# A nanobody against Micrarchaeota NusA

The binder covered a surface made of the target's N-terminal strand and helix, a nearby strand and loops, and the end of a helix near the C terminus. The target was the probable transcription termination protein NusA from a Micrarchaeota archaeon, possibly just one domain of it. All structures and effects here came from computer prediction, not measurement.

Target sequence: MTSVISNEELQLINLLEDSTGAKALDVVNNDDGVIFVVTQGELGKAIGKQGVNIQKLKKQFGKPVEMIEFSPELEVFLKNLFKPVAVEEIDSKEENKIVHIKVDAENKGLAIGRNGSKIKKARLLLKRLFNVDDFKIL

Starting nanobody: EVQLVESGGGLVQAGGSLGLSCSASGLTVRDYLNGWYRQAPGKQREFVARILWNGVINYADTVKGRFTISRDNAKNTVYLQMNSLKPEDTAVYYCSSLSPRGGWYWGQGTLVTVSS

The predicted pose of the binder on its target:
Amino acid sequence: MTSVISNEELQLINLLEDSTGAKALDVVNNDDGVIFVVTQGELGKAIGKQGVNIQKLKKQFGKPVEMIEFSPELEVFLKNLFKPVAVEEIDSKEENKIVHIKVDAENKGLAIGRNGSKIKKARLLLKRLFNVDDFKIL
Amino acid sequence: EVQLVESGGGLVQAGGSLGLSCSASGLTVRDYLNGWYRQAPGKQREFVARILWNGVINYADTVKGRFTISRDNAKNTVYLQMNSLKPEDTAVYYCSSLSPRGGWYWGQGTLVTVSS
């Protein structure tokens, strides 16, 4: 499995810890925004009281920032990843190589994101953390 | 107290092979994300390989196909087998263990020098 963490991504993980005290185990950064995958129990630190930490990072990066709490259980991680969109059904086959989900139909567009921005980042994280090769929102 | 101790570094000719070990105490490697990083003189520390608690493995593009990370849970040890070594692989290699709950631990590093 060949997903990589770049030197830039490693620097962003370190910046999160320096700025907030929260540890992340992964991050995806592209033109559409940054997603930090924060270790369990540290989401509150990453966001900060009244959102103070995440707002500082948004200003510093000049683009959207999301914080996702990690879980070693795929189903829990998927629900965290797509919040506030409810994940209604999860179908996982071939030791998680194929994962299809059903979300609230009214909010499917939010789960995909503008120009597929959210689903592209989700696919990278799912491959990198859970070895998912085929991910679809039905 | 958590300790990660790397061993196996040394001098090797280009094209050669070297095996690194990381012995852990104070944690159970099976429950952690275990990784190898490296830092060449004058450069930033960079990712090499990691093995997650679920067995998923990720490699840096620069080492894929040449390096193999593995884990022996009974010996509480993480390995990095390095084949087809190049001078640009010269660096201090660090092992790390990251808990899902936010503990991030590092070893002291072991020097690998690859000569032409």

Numbering ran sequentially along each chain, not by an antibody scheme. Residues belong to the binder unless marked as the target's. Each step mutated the working design, meaning the best one so far.

## The CDR loops around the target's Leu25

The first step put threonine in place of Ile57 and glycine in place of Leu98, and was predicted to diminish binding greatly. Leu98 in CDR3 had rested against target Leu25, while Ile57 in CDR2 only grazed target Met1. Glycine would remove the nonpolar contact at 98, but the variant had no reliable bound structure to confirm this explanation.

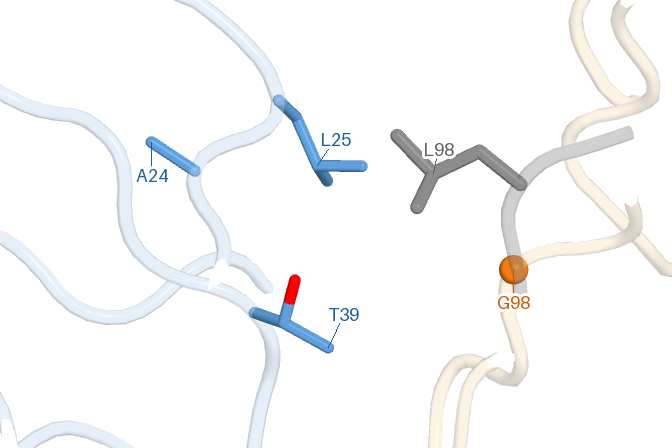
Glycine in place of Leu98, with the old side chain gray, the new residue orange, and target Ala24, Leu25 and Thr39 blue. Each close-up shows one of several predicted models, with close polar atoms joined by dashes; only those that persist from model to model count as bonds in the text.

Serine in place of Leu52, leucine in place of Asn58 and leucine in place of Gly103 made binding far less likely, by the model. Leu52 had lain against target Leu129, and Asn58 had hydrogen-bonded to the backbone of target Arg128; Gly103 merely brushed target Lys23. Reversing the polarity at 52 and 58 may have spoiled both interactions.

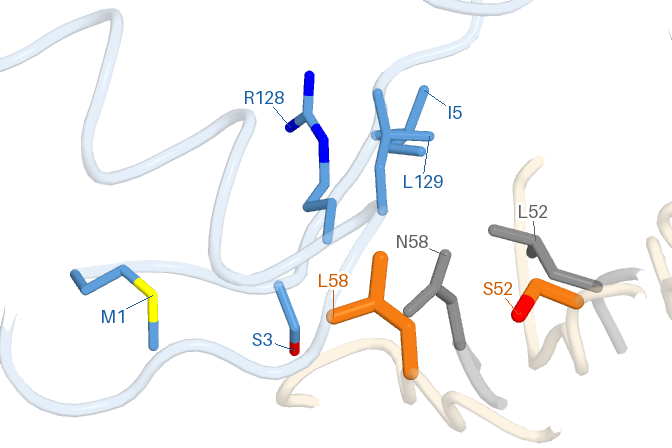
Leucine at 58 and serine at 52, with target Ile5, Arg128 and Leu129.

Asparagine in place of Leu33 was predicted to diminish binding sharply. This CDR1 leucine had no consistent contact with the target, so the contacts did not explain the result. It may have supported neighboring loops.

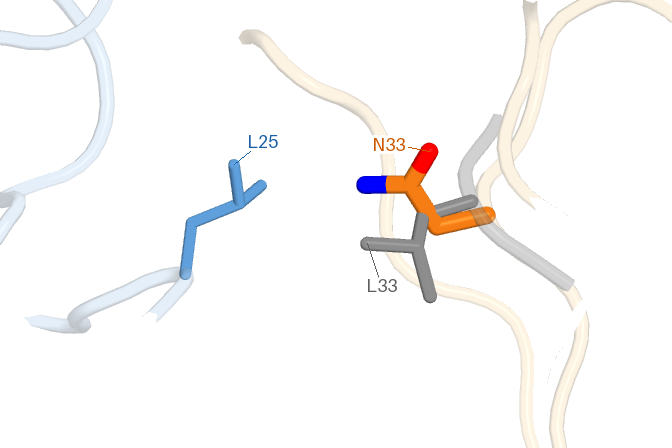
Asparagine in place of Leu33, with target Leu25.

## CDR3 beside the target's Lys23

With isoleucine in place of Trp104, the model found the design much less likely to bind. The broad tryptophan ring had covered target Ile13 and Lys23, a fit that a shorter, branched side chain perhaps could not reproduce.

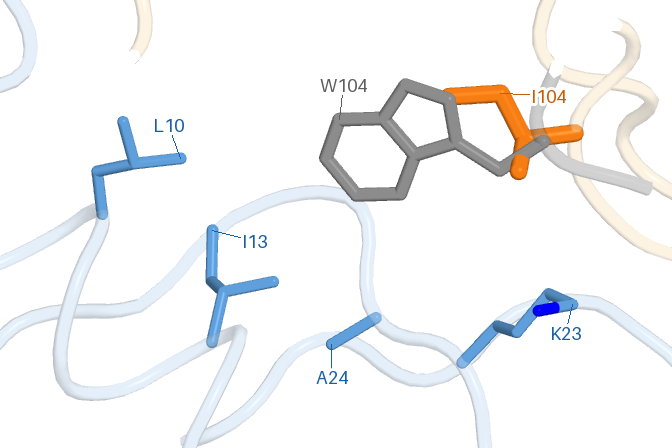
Isoleucine in place of Trp104, with target Leu10, Ile13 and Lys23.

Serine in place of Trp104 was predicted to boost binding and entered the working design. Serine still touched target Lys23, though not Ile13. Elsewhere, Pro100 gained contact with target Phe70, and Lys64 lost its hydrogen bond to target Thr2. The ring thus seemed dispensable: a small polar residue may have let CDR3 settle in a way isoleucine did not.

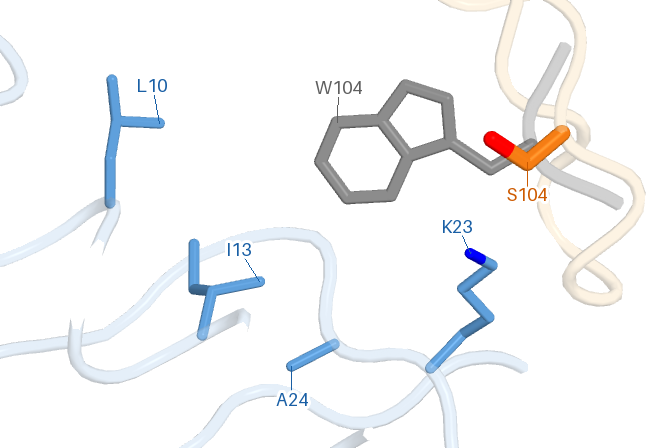
Serine in place of Trp104, with target Leu10, Ile13 and Lys23.

## Backbone bonds to the target's Arg128 and Gln40

Glutamate in place of Asn58 greatly diminished predicted binding. Asparagine's amide can donate a hydrogen bond to a backbone carbonyl such as that of target Arg128. Glutamate is longer and cannot donate one when charged, which may have outweighed any attraction to the arginine.

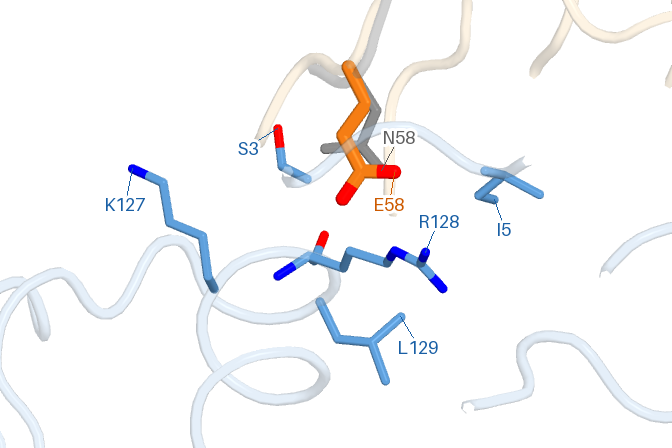
Glutamate in place of Asn58, overlaid on the earlier pose with target Ile5 and Arg128.

Next came isoleucine in place of Leu52, tyrosine in place of Pro100 and phenylalanine in place of Gly102, a combination far less likely to bind, by the model. Pro100 had shared a backbone hydrogen bond with target Gln40 and leaned on target Phe70. Two aromatic rings could have distorted CDR3, or isoleucine could have fitted target Leu129 poorly.

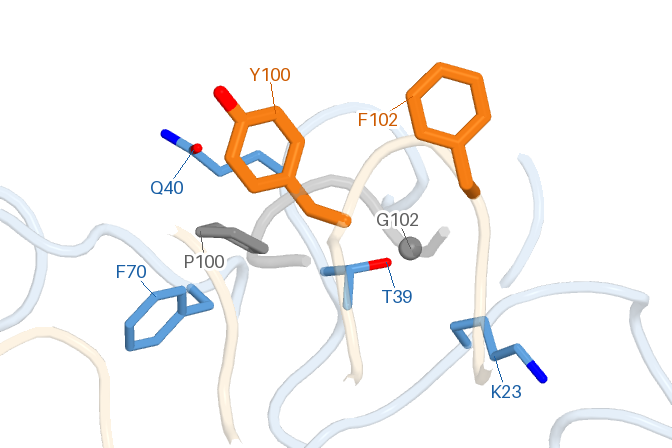
Tyrosine at 100 and phenylalanine at 102, overlaid on the earlier pose with target Gln40 and Phe70.

Isoleucine in place of Asn58, arginine in place of Gly102 and phenylalanine in place of Ser104 were together predicted to diminish binding severely. They removed the amide that bonded to target Arg128 and added bulk and positive charge near target Lys23. Any of these could have contributed.

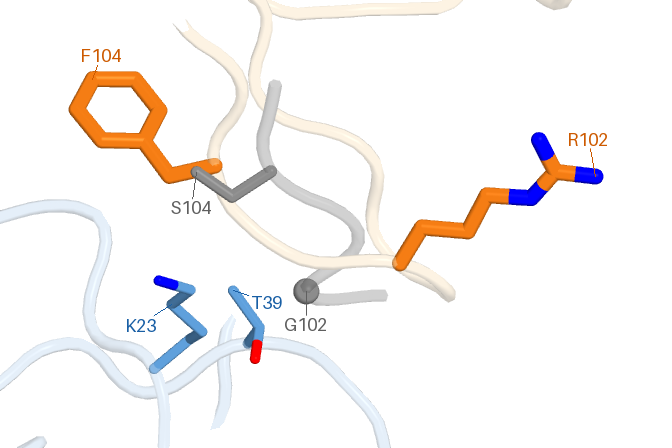
Phenylalanine at 104 and arginine at 102, overlaid on the earlier pose with target Lys23 and Thr39.

## CDR2 along the target's N-terminal strand

Glutamate in place of Tyr59, threonine in place of Arg101 and glutamate in place of Gly103 made binding more likely, by the model, and all three were kept. Tyr59 had only skimmed target Val4, whereas Glu59 touched target Thr2 and formed backbone hydrogen bonds with target Ser3 and Ile5, as paired strands do. Position 101 stayed peripheral, and 103 still had no lasting contact. Phe47 took over from Tyr37 against target Leu10, Ile57 reached target Thr2, and Ser104 left target Lys23. Strand pairing was a plausible cause, though no mutation was tested alone.

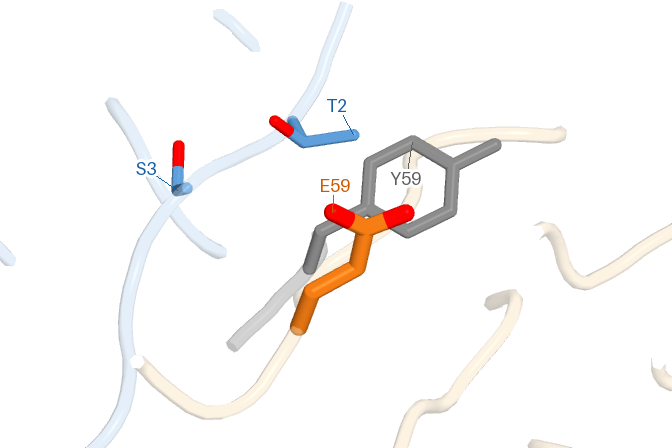
Glutamate in place of Tyr59, with target Thr2 and Ser3.

Glutamine in place of Asn58, histidine in place of Glu59 and serine in place of Pro100 were predicted to diminish binding steeply. All three positions had hydrogen-bonded to the target's backbone. The replacements could in principle do likewise, so altered reach, or the loss of proline's rigid ring beside target Phe70, may have mattered.

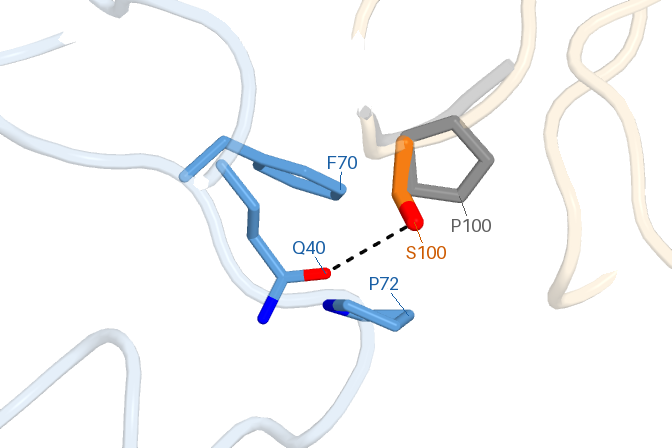
Serine in place of Pro100, with target Gln40, Phe70 and Pro72.

## The patch at the target's Leu129 and Phe130

With threonine in place of Arg50, arginine in place of Leu52 and leucine in place of Ile57, modelled binding became far less likely. Arg50 had formed a salt bridge with target Asp26 and a hydrogen bond to the backbone of target Leu25, both probably beyond threonine's reach. Arginine at 52 would also bring charge to nonpolar target Leu129, while leucine might sit differently against target Thr2.

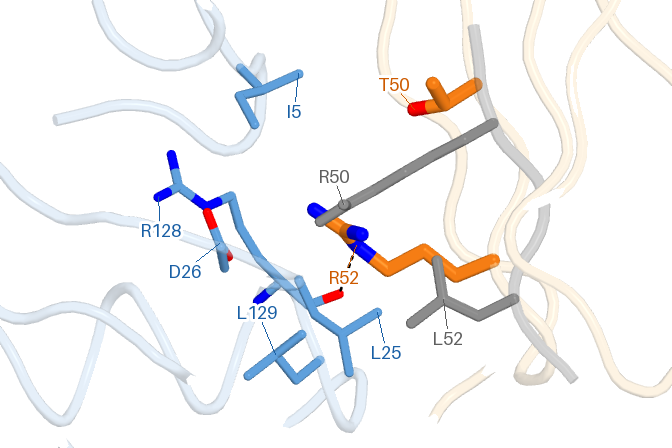
Arginine at 52 and threonine at 50, with target Leu25, Asp26 and Leu129.

Phenylalanine in place of Leu52, paired with serine in place of Gly102, strongly diminished predicted binding. The ring may have crowded target Leu129. Gly102 made only glancing contact with target Lys23 and Thr39, but might have allowed a backbone turn that serine disfavored.

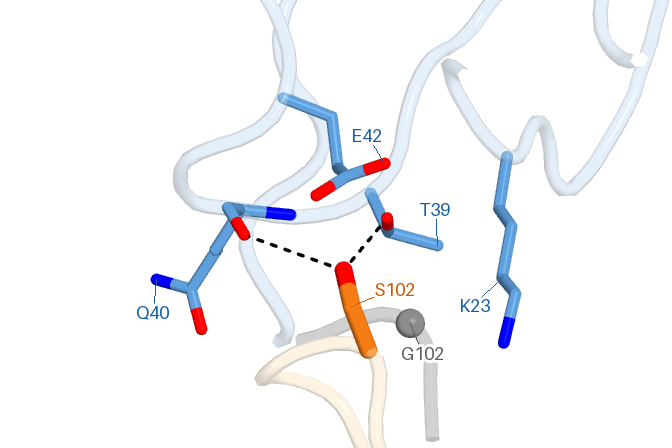
Serine in place of Gly102, with target Lys23, Thr39 and Gln40.

Glutamate in place of Val56 and aspartate in place of Gly102 left the design much less likely to bind, by the model. Val56 had sat against target Phe130, a nonpolar partner poorly suited to a carboxylate. Losing glycine's flexibility was another possible cost.

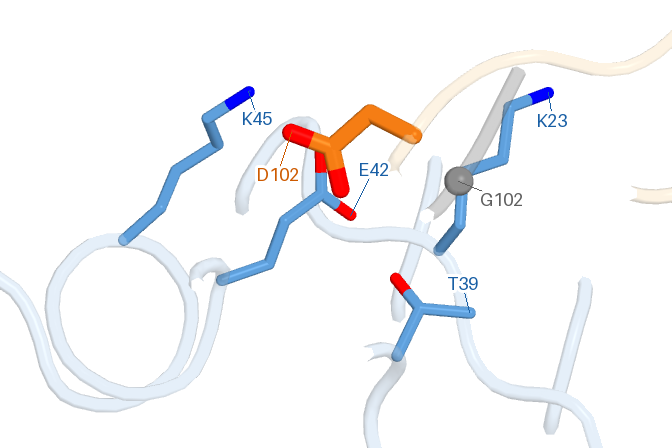
Aspartate in place of Gly102, overlaid on the earlier pose with target Lys23, Thr39 and Glu42.

Leucine in place of Asn54 left predicted binding about unchanged and was not kept. A hydrogen bond to the backbone of target Leu129 gave way to faint contacts with target Asn96 and Phe130. Trp53 traded target Pro72 for target Leu25, Ser104 regained target Lys23, and Ile57 and Glu59 lost their packing against target Thr2. These shifts may have cancelled out.

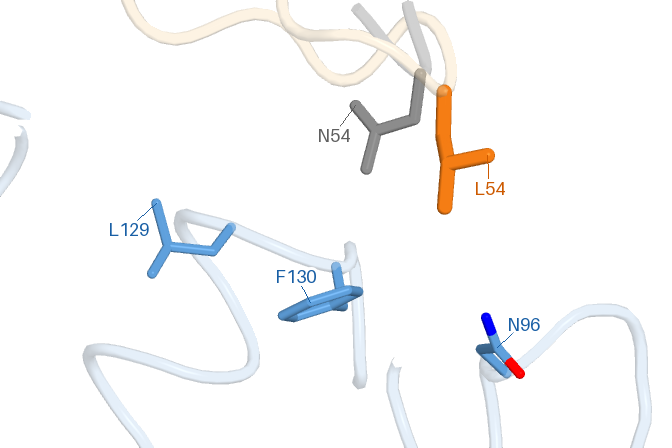
Leucine in place of Asn54, with target Asn96, Leu129 and Phe130.

## CDR2 between the target's Met1 and Phe130

Methionine in place of Asn34 and threonine in place of Ile57 were predicted to boost binding, and both joined the working design. Thr57 retained the backbone pairing with target Ser3 and added hydrogen bonds to target Thr2 and the backbone of target Met1. Asn58's backbone also bonded to target Thr2. Threonine's hydroxyl seemed to suit this polar edge, although Met34, which like asparagine made no stable target contact, could have helped indirectly. The same threonine had appeared in the first step, suggesting that Gly98 or the different surroundings caused that decline.

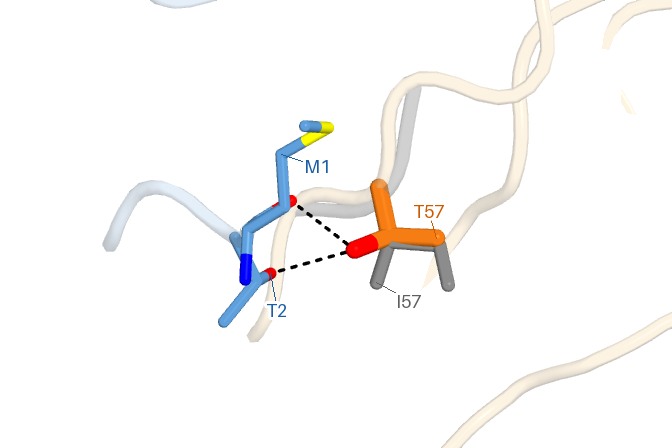
Threonine in place of Ile57, with target Met1 and Thr2.

Isoleucine in place of Thr57, tryptophan in place of Asn58 and lysine in place of Gly102 made binding far less likely in the model. The hydroxyl facing the target's N terminus was gone, and tryptophan was probably too large for Asn58's spot between target Ile5 and Arg128. Lysine might also have repelled target Lys23.

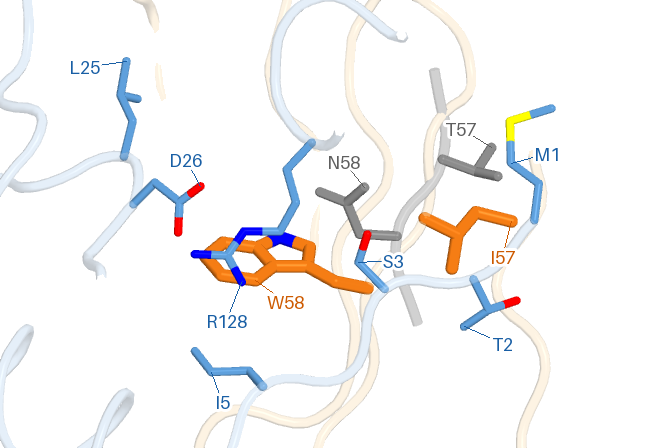
Tryptophan at 58 and isoleucine at 57, with target Thr2, Ile5 and Arg128.

For aspartate in place of Val56 and lysine in place of Gly102, the prediction was greatly diminished binding. Again an acid replaced the valine facing target Phe130 while the CDR3 glycine also changed, so their effects could not be separated.

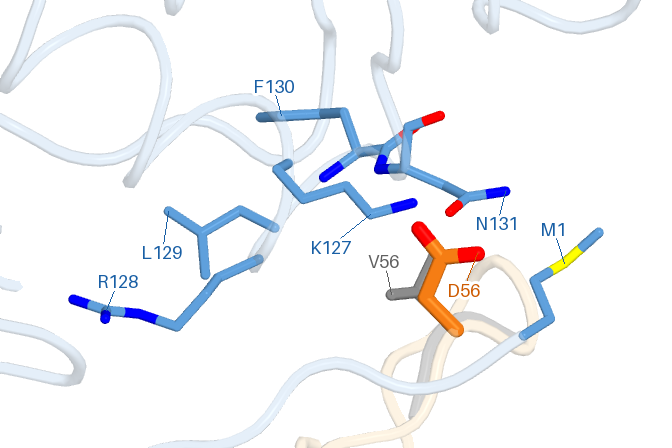
Aspartate in place of Val56, overlaid on the earlier pose with target Phe130 and Asn131.

Phenylalanine in place of Leu52 and aspartate in place of Glu59 made the design much less likely to bind, by the model. Phe52 still met target Leu129, and Asp59 kept the backbone bonds to target Ser3 and Ile5, losing only the contact with target Thr2. So modest a change did not explain the large decline.

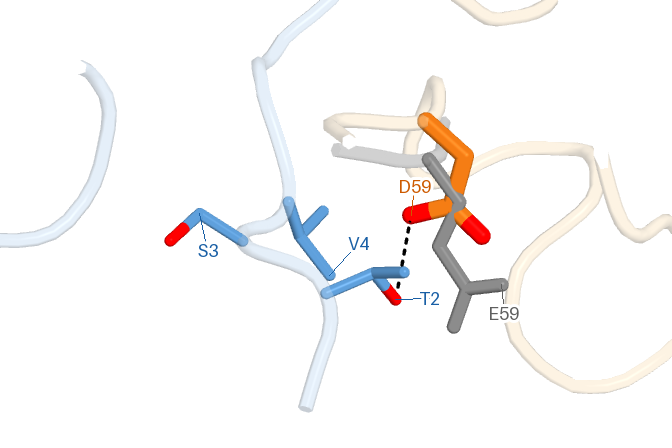
Aspartate in place of Glu59, with target Thr2, Ser3 and Val4.

## The whole interface

The best design overall carried Met34, Thr57, Glu59, Thr101, Glu103 and Ser104. By the model it was far more likely to bind than the starting nanobody, and its interface was predicted with moderate confidence.

Final sequence: EVQLVESGGGLVQAGGSLGLSCSASGLTVRDYLMGWYRQAPGKQREFVARILWNGVTNEADTVKGRFTISRDNAKNTVYLQMNSLKPEDTAVYYCSSLSPTGESYWGQGTLVTVSS

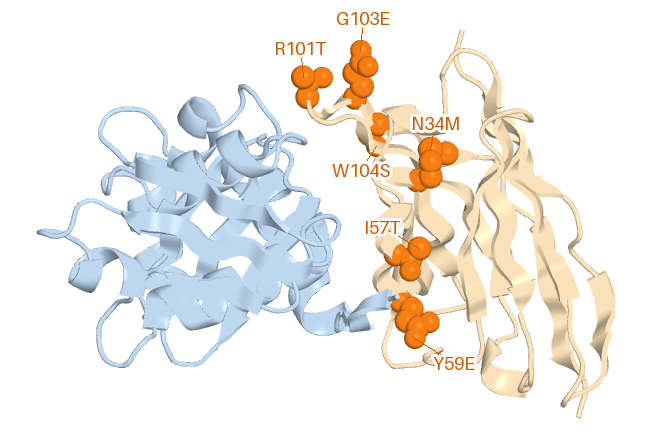
The final complex, with the target pale blue, the binder pale orange and side chains that differed from the start as orange spheres.

The predictions favored a CDR2 paired with the target's N-terminal strand, with a hydroxyl at 57, glutamate at 59, and a short amide at 58 reaching the backbone of target Arg128. Arg50 supplied a positive partner for target Asp26. Nonpolar side chains carried much of the rest: Phe47 on target Ile5 and Leu10, Leu52 on target Leu129, Val56 on target Phe130, Leu98 on target Leu25, and Trp53 and Pro100 on target Phe70. Serine was preferred at 104, and 54 tolerated leucine.

The clearest things to avoid, by the model, were asparagine at 33, glutamate at 58 and isoleucine at 104. Acids at 56 and replacements of Arg50, Leu52, Leu98, Pro100 or Gly102 were also disfavored, though these were tried only alongside other mutations.